# Mutations in a minibinder against RecX

The target was the regulatory protein RecX from Tissierellia.

Target sequence: MKYTCTECCLMFLKNTRTEAETIKYLKDNDYSESEIDEAIKYAKEVGYINDIDYINAYVSDHLLINKWGPQKIIFKLKEKGISGEAVNFALMDNEEIIKRNLYAQVEKKAKGLNLEDFKTKQKVINHLVSRGYDYSSAKNALEDYIDDNR

Starting binder sequence: SPSEEYGESLLRQYKAAPPQNRQTVVARALEYYDALTNGETDDSDAKDVDNLEEEDKANAREGIELFLARAKELAAEAQ

Predicted starting complex, target first:
Amino acid sequence: MKYTCTECCLMFLKNTRTEAETIKYLKDNDYSESEIDEAIKYAKEVGYINDIDYINAYVSDHLLINKWGPQKIIFKLKEKGISGEAVNFALMDNEEIIKRNLYAQVEKKAKGLNLEDFKTKQKVINHLVSRGYDYSSAKNALEDYIDDNR
Amino acid sequence: SPSEEYGESLLRQYKAAPPQNRQTVVARALEYYDALTNGETDDSDAKDVDNLEEEDKANAREGIELFLARAKELAAEAQ
């Protein structure tokens, strides 16, 4: 091993990483807990780790490109060691984009389908749930679509 | 347009970042661009592109291109 823990940490952070990902990486490289704590503290002080910025960027990217619903974004961030109110705040800040994406996906999925048929409605709702929307939001969006297209 | 909306989102992230972190925002965008173009990347958020339709990938690539051009202009103006 030829790098200090802080040097290794900064090399890893040339790309955006969460605090949890960075800690795991340094543990996998056999640095001690005290060495890792020191490296993380420094990285946060200089701004190379900022989980709030990570959350905001992650949410924005996955709403604008992947058009995921909130539940999928929450799940994916948990896999990266991130949970809590900062995620909820970022999603609340983007409520209009989330709603727009939901209604666009309903329109695309439901177009041309017999929406009087319960099984067909359920398939549309289940598709939206698989995209990360909660059942109530997906159901309400489909009902709004049906009402707007009577 | 979806390209312009994404590009402006990236630009807002860039402008909000402290100056010492702006290069990291650019690096993240480039990693995502590479994933959108070539598919496989290291263990990064960029792997989330695997299920995108080609139209969505093209829009994302164009948005990143718009962002990078504008970021380059802003960096030059800061000198």
């Amino acid at each position: 091993m030829k790098y200090t823990c802080t040097e290794c940490c900064l090399m890893f952070l040339k790309n955006t990483r969460t605090e949890a990902e960075t800690i795991k990486y340094l543990k996998d490289n056999d640095y001690s807990e005290s060495e890792i704590d020191e490296a993380i503290k420094y990285a946060k002080e200089v701004g190379y780790i900022n989980d709030i910025d990570y959350i905001n960027a992650y949410v924005s990217d996955h709403l604008l490109i992947n058009k995921w619903g909130p539940q999928k974004i929450i799940f994916k961030l948990k896999e990266k060691g991130i949970s809590g109110e900062a995620v909820n705040f970022a999603l609340m800040d983007n409520e209009e984009i989330i709603k727009r994406n939901l209604y666009a996906q309903v329109e695309k999925k439901a177009k041309g389908l017999n929406l009087e048929d319960f099984k067909t409605k359920q398939k549309v709702i289940n598709h939206l749930v698989s995209r990360g929307y909660d059942y109530s939001s997906a159901k309400n969006a489909l009902e709004d679509y049906i009402d707007d297209n009577r | 347009s979806p390209s312009e909306e994404y590009g402006e989102s990236l630009l807002r992230q860039y402008k909000a970042a402290p100056p010492q972190n702006r290069q990291t925002v650019v690096a993240r965008a480039l990693e995502y661009y590479d994933a959108l173009t070539n598919g496989e990347t290291d263990d990064s958020d960029a792997k989330d592109v695997d299920n995108l339709e080609e139209e969505d990938k093209a829009n994302a690539r164009e948005g990143i291109e718009l962002f990078l051009a504008r970021a380059k202009e802003l960096a030059a103006e800061a000198q």

All structures and binding outcomes here were computed predictions, untested by experiment.

## Tyr6→Arg, Ser9→Gln and Ala60→Trp

The takeaway for binder mutations Tyr6→Arg, Ser9→Gln and Ala60→Trp was that predicted binding deteriorated sharply. Tyr6 had rested against target Asp61, Leu64 and Ile65, Ser9 had hydrogen-bonded to target Ser60, and Ala60 had touched target Ile65. The mutant could not be placed reliably, so the cause remained unclear. The starting design stayed as the parent sequence, the basis for further mutation.

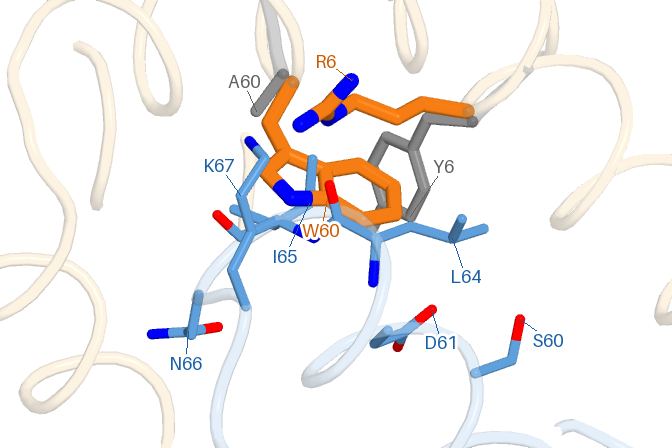
Tyr6→Arg and Ala60→Trp overlaid on the parent pose near target Asp61, Leu64 and Ile65, with old side chains gray, new ones orange and target residues blue. Here and below, any dashes link polar atoms that lie close in one sampled model; some don't hold up in repeat predictions, and the text doesn't count them.

## Arg28→His

The model said Arg28→His left the interface about as strong. Arginine's salt bridge to target Asp61 gave way to a glancing contact with target Thr16. Binder Lys47 paired with that aspartate instead, perhaps compensating. Arg28 was retained.

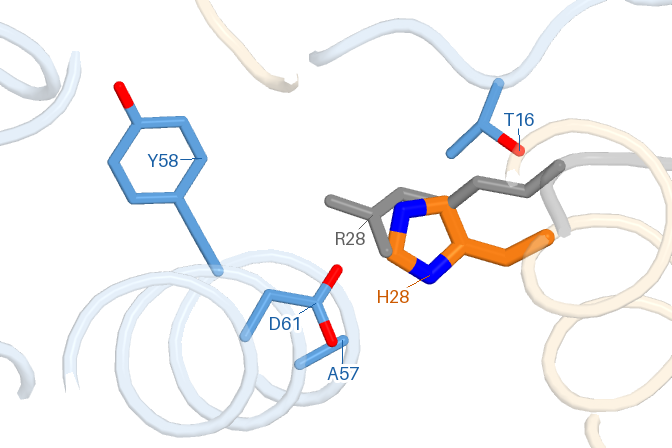
Arg28→His near target Thr16 and Asp61.

## Thr24→Gln

With Thr24→Gln, the design ranked above the parent sequence in predicted binding. Both residues, on binder helix 2, touched target Thr16, but the longer glutamine also hydrogen-bonded to the target backbone at Leu13 and Tyr48. That reach plausibly helped in this background, and Gln24 was carried forward.

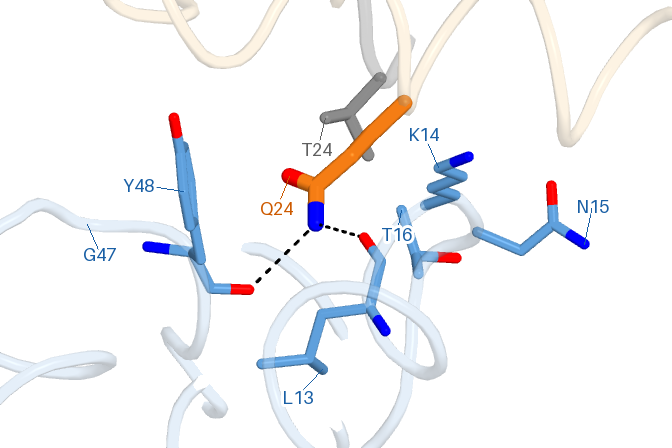
Thr24→Gln near target Leu13, Thr16 and Tyr48.

## Glu5→Asp and Ala60→Tyr

Swapping in Glu5→Asp and Ala60→Tyr gave a much weaker predicted binder. On helix 1, Glu5 had lain against target Leu64 and formed a salt bridge with target Arg100; the shorter aspartate scarcely reached either. On helix 4, Tyr60 kept contact with target Ile65 and added packing and a backbone hydrogen bond at target Leu64. Either lost reach or added bulk could have been responsible, and neither mutation was kept.

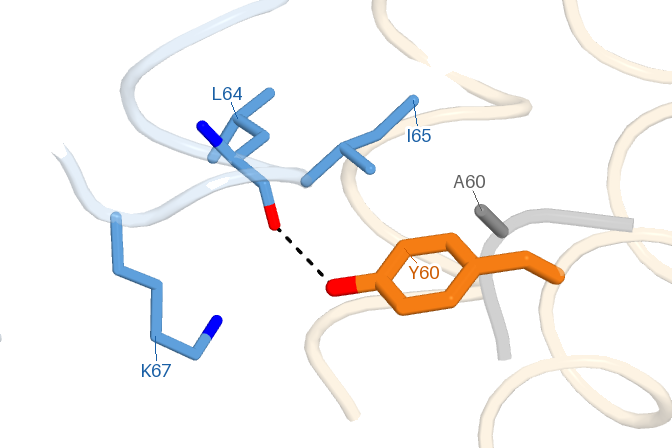
Ala60→Tyr near target Leu64, Ile65 and Lys67.

## Gln24→Glu, Asp48→Thr and Ala60→Met

Relative to the parent sequence, Gln24→Glu, Asp48→Thr and Ala60→Met were predicted to be highly detrimental, and were dropped. No reliable complex emerged. Charged glutamate lacks the amide hydrogens that glutamine can offer a backbone. Asp48, on helix 3, had engaged target Tyr58, Asn66, Trp68 and Lys76, and threonine removed its charge. Methionine added bulk beside target Ile65. Any of these might have hurt.

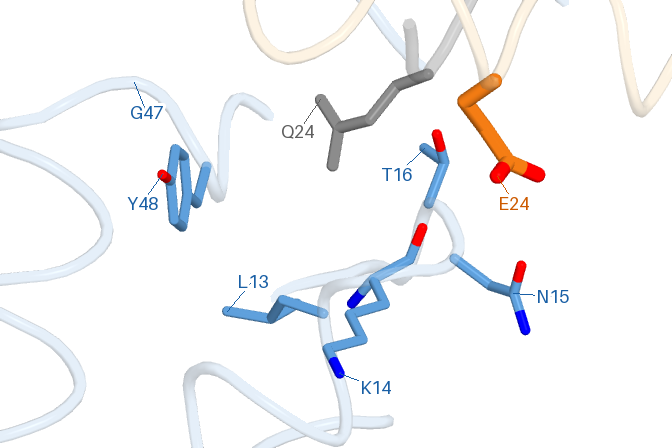
Gln24→Glu near target Leu13, Thr16 and Tyr48.

## Asn21→Ile

For Asn21→Ile, the binding prediction was favorable. This helix 2 position exchanged a hydrogen bond to the backbone of target Gly47 for packing against that glycine and target Tyr48. A nonpolar side chain probably suited the aromatic neighbor better. Ile21 joined the parent sequence.

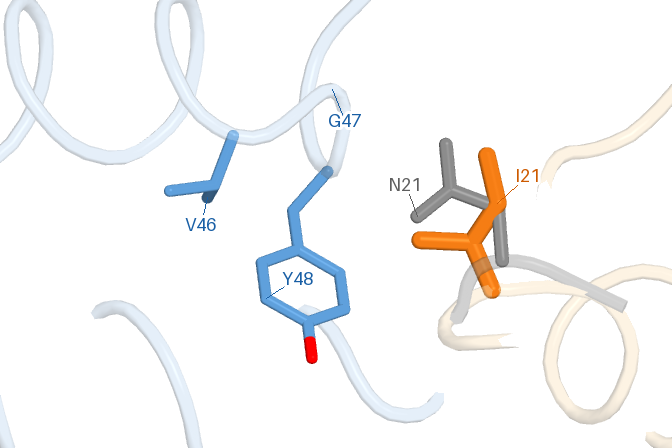
Asn21→Ile near target Val46, Gly47 and Tyr48.

## Ser9→Tyr, Leu10→Gly and Gln24→Tyr

The takeaway for Ser9→Tyr, Leu10→Gly and Gln24→Tyr was a steep fall in predicted binding. Bulky rings replaced side chains that had hydrogen-bonded to target Ser60, Leu13 and Tyr48. Leu10 had only grazed target Asp61, but glycine may have destabilized binder helix 1. Without a dependable bound structure, neither crowding nor instability could be confirmed. The design was set aside.

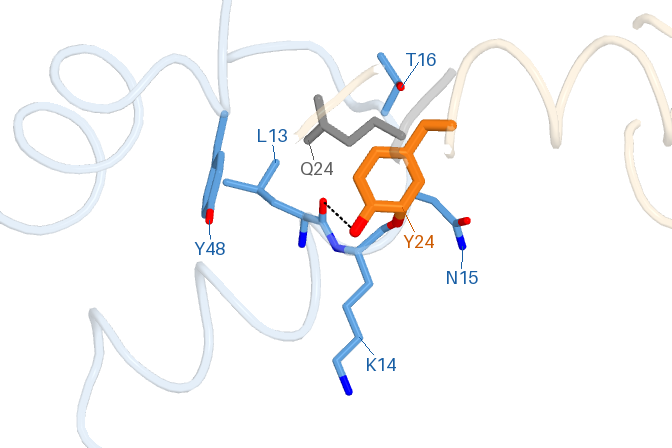
Gln24→Tyr near target Leu13, Asn15 and Tyr48.

## Tyr6→Leu and Ala27→Asn

The model said Tyr6→Leu and Ala27→Asn strengthened the interface. Leu6 kept tyrosine's hydrophobic contacts with target Leu64 and Ile65 but no longer touched the target's charged Asp61. On helix 2, Ala27 had rested on target Asn15, whereas Asn27 hydrogen-bonded to the backbone of target Lys14. Either change could have helped, and both were carried forward.

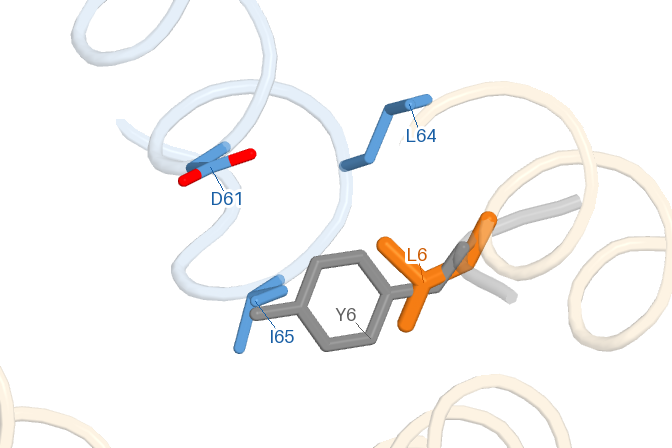
Tyr6→Leu near target Asp61, Leu64 and Ile65.

## Ile21→Ala

With Ile21→Ala, the design ranked alongside the parent sequence in predicted binding. Alanine still touched target Tyr48, and binder Pro18 and Gln24 gained contacts on the same target loop. A small nonpolar group apparently sufficed, although Ile21 stayed.

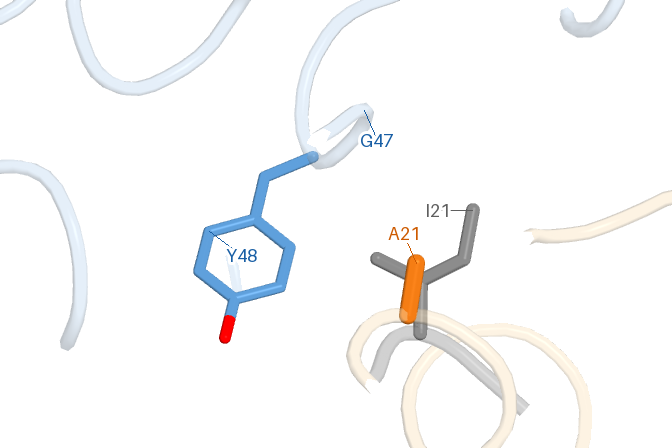
Ile21→Ala near target Gly47 and Tyr48.

## Ile21→Ala and Asn59→Glu

Swapping in Ile21→Ala and Asn59→Glu left a binder predicted to be about equally good. Alanine again preserved contact with target Tyr48. On helix 4, Asn59 had lacked a stable partner, while Glu59 formed a salt bridge with target Lys67. Binder Tyr32 and Asp45 lost contacts with target Asn66, possibly offsetting that gain. Neither mutation was adopted.

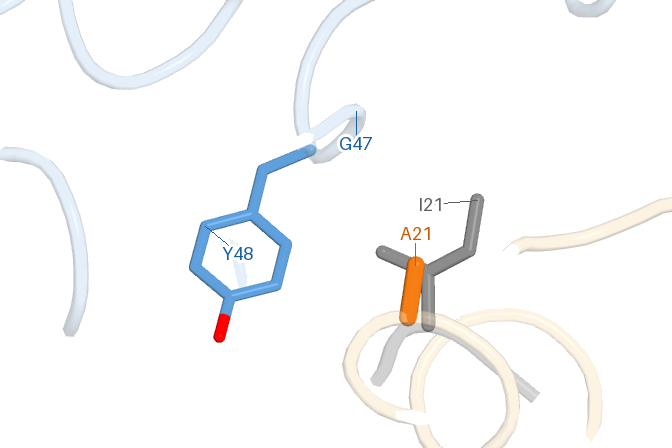
Ile21→Ala in the double mutant, near target Gly47 and Tyr48.

## Gln24→Thr

Relative to the parent sequence, Gln24→Thr was predicted to be neutral. Threonine gave up the hydrogen bond to the backbone of target Leu13 but sat against target Lys14 and Asn15. Glutamine's earlier advantage thus seemed to depend on context, which now included binder Ile21 and Asn27. Gln24 remained.

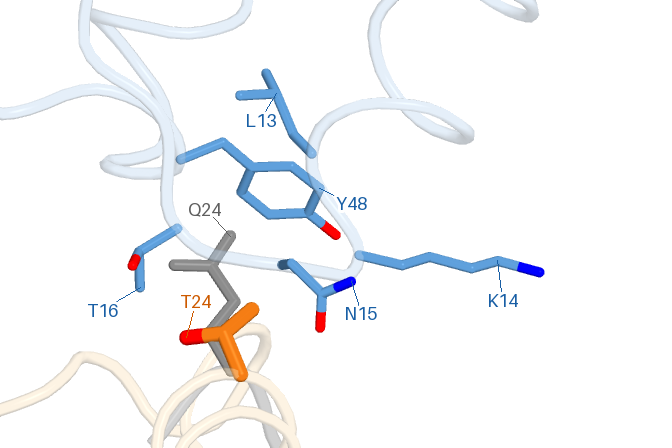
Gln24→Thr near target Leu13, Lys14 and Asn15.

## Gln20→Pro

For Gln20→Pro, the prediction was essentially no effect on binding. Proline lost the hydrogen bond to the backbone of target Val46 but still leaned on target Tyr48. That bond appeared dispensable, and proline is often tolerated near the start of a helix. The parent sequence kept Gln20.

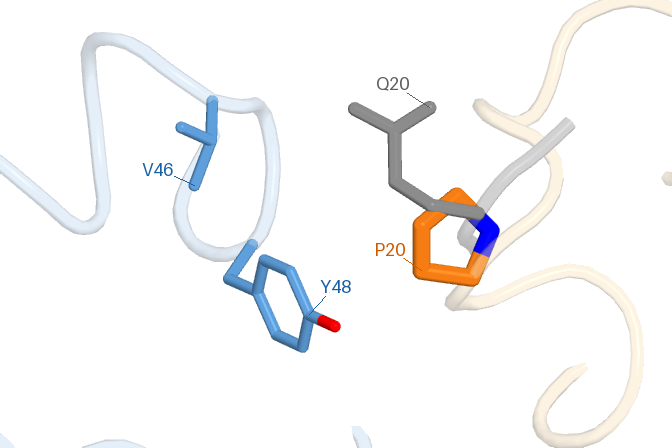
Gln20→Pro near target Val46 and Tyr48.

## Gln24→Lys, Tyr32→Trp and Ala58→Glu

The takeaway for Gln24→Lys, Tyr32→Trp and Ala58→Glu was that predicted binding held steady. Lys24, a hydrogen-bond donor like glutamine, reached the target backbone at Leu13 and Tyr48. On helix 2, Trp32 covered target His62, Ile65 and Asn66 as tyrosine had, but hydrogen-bonded to target Asp61 instead of His62 and Asn66. Binder position 58 had no lasting contact before or after. The replacements seemed to do similar work, and none was kept.

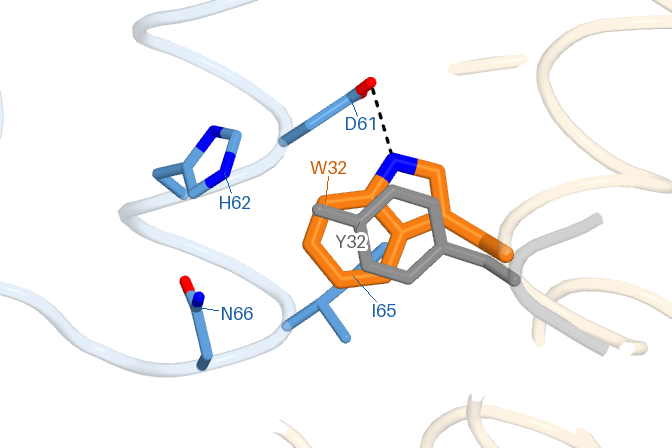
Tyr32→Trp near target Asp61, His62, Ile65 and Asn66.

## Gln24→Arg, Arg28→Tyr and Leu52→Lys

The model said Gln24→Arg, Arg28→Tyr and Leu52→Lys greatly weakened the interface. Gln24 had engaged target Leu13 and Asn15, Arg28 had only brushed that asparagine, and Leu52, in a binder loop, had lain against target Lys67. Lysine there might have caused charge repulsion, but the complex was too uncertain to show a cause. All three were discarded.

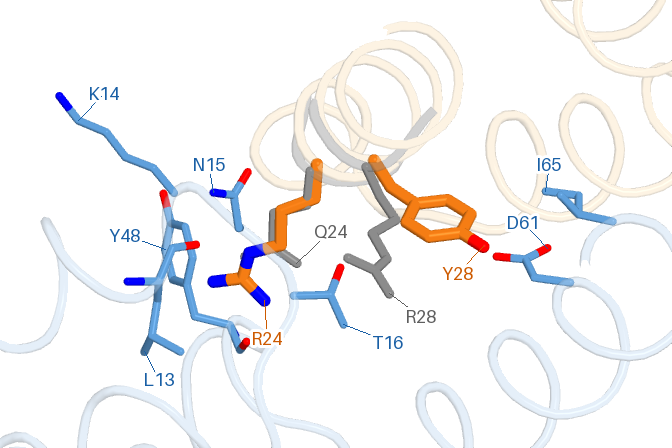
Gln24→Arg and Arg28→Tyr overlaid on the parent pose near target Leu13, Asn15 and Asp61.

## Glu31→Asn, Asp43→Tyr and Asp50→Ile

With Glu31→Asn, Asp43→Tyr and Asp50→Ile, the design ranked above the parent sequence in predicted binding. None of the replaced acids had contacted the target consistently. Asn31, on helix 2, now hydrogen-bonded to target Asn15. Tyr43, in a binder loop, lay against target Asn15 and Arg17 and hydrogen-bonded to the backbone of target Thr16. Ile50, on helix 3, found no stable partner. Broader coverage of the target loop was a plausible explanation, though no mutation was isolated. All three were carried forward.

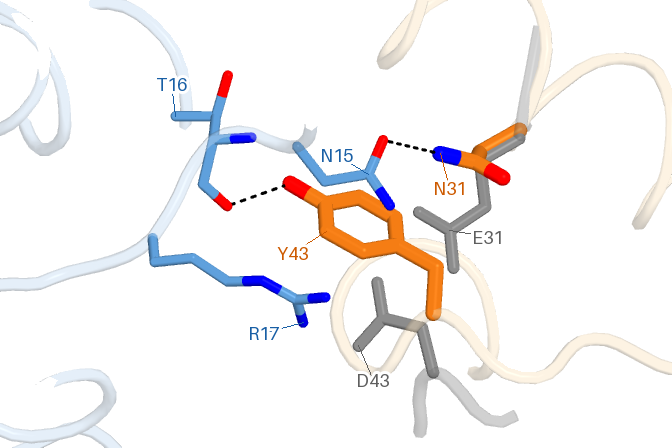
Asp43→Tyr and Glu31→Asn near target Asn15, Thr16 and Arg17, with the old binder overlaid on the new pose.

## Asn31→His

Swapping in Asn31→His left predicted binding about the same. Histidine preserved the hydrogen bond to target Asn15, suggesting that either polar side chain could serve. Asn31 was retained.

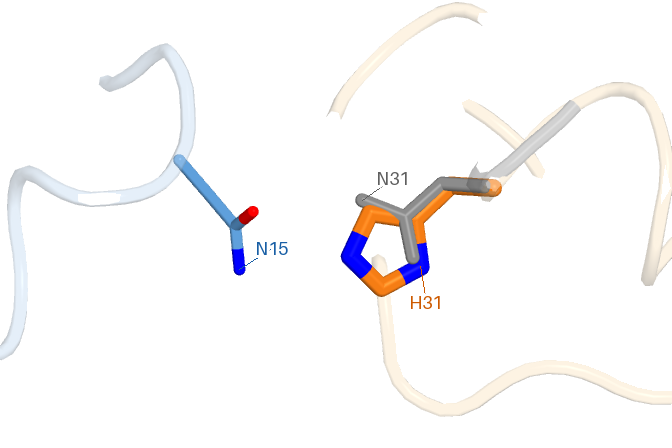
Asn31→His near target Asn15.

## Asp56→Glu

Relative to the parent sequence, Asp56→Glu was predicted to be neutral. This helix 4 position kept its charge and traded a marginal contact with target Lys67 for one with target Lys108. Neither seemed to matter much, and Asp56 stayed.

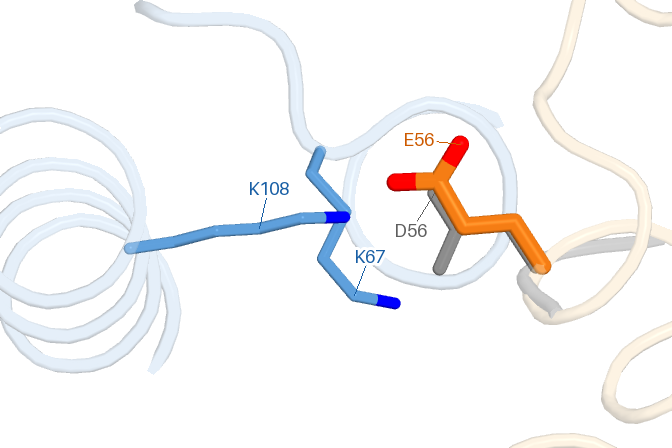
Asp56→Glu near target Lys67 and Lys108.

## The resulting design

The best design combined Tyr6→Leu, Asn21→Ile, Thr24→Gln, Ala27→Asn, Glu31→Asn, Asp43→Tyr and Asp50→Ile. Its predicted binding was far better than that of the start, and its interface was modelled with confidence.

Final binder sequence: SPSEELGESLLRQYKAAPPQIRQQVVNRALNYYDALTNGETDYSDAKDVINLEEEDKANAREGIELFLARAKELAAEAQ

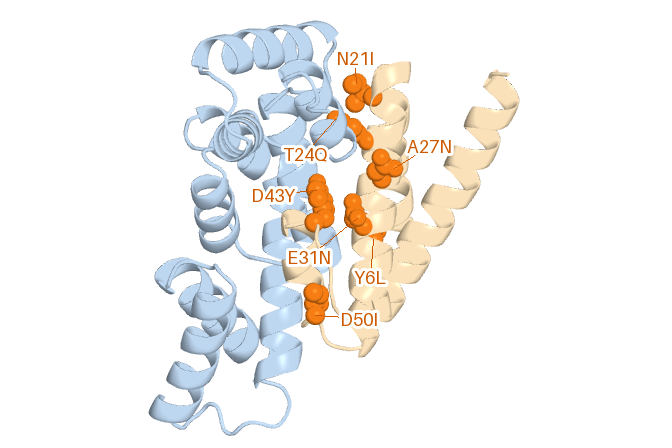
The final complex, with the target pale blue, the binder pale orange and side chains that differ from the start as orange spheres.

## What the predictions favored against RecX

Along the target helix spanning Ser60 to Asn66, the predictions favored hydrophobic packing bordered by polar contacts. Binder Leu6 covered target Leu64 and Ile65, and either tyrosine or tryptophan served at binder position 32. Binder Ser9 hydrogen-bonded to target Ser60, while binder Gln13 and Arg28 engaged target Asp61. The binder's acidic Glu5, Asp45, Asp48 and Glu53 paired with target Arg100, Lys80, Lys76 and Lys108, respectively, although none was mutated alone.

At the target loops, the predictions favored a nonpolar residue at binder position 21 against target Tyr48. Around target Leu13 to Arg17, they favored hydrogen-bonding side chains at binder positions 24, 27 and 31, together with Tyr43. Binder positions 20, 28 and 56 each tolerated the single replacement tried.

The predictions argued for caution over enlarging binder Ser9 or Ala60, shortening Glu5, neutralizing Asp48, putting glycine in helix 1, or adding positive charge at positions 6 or 52. The same applied to glutamate, tyrosine or arginine at binder position 24 and tyrosine at 28. Each appeared only in combinations that fared much worse, so its individual cost remained unknown.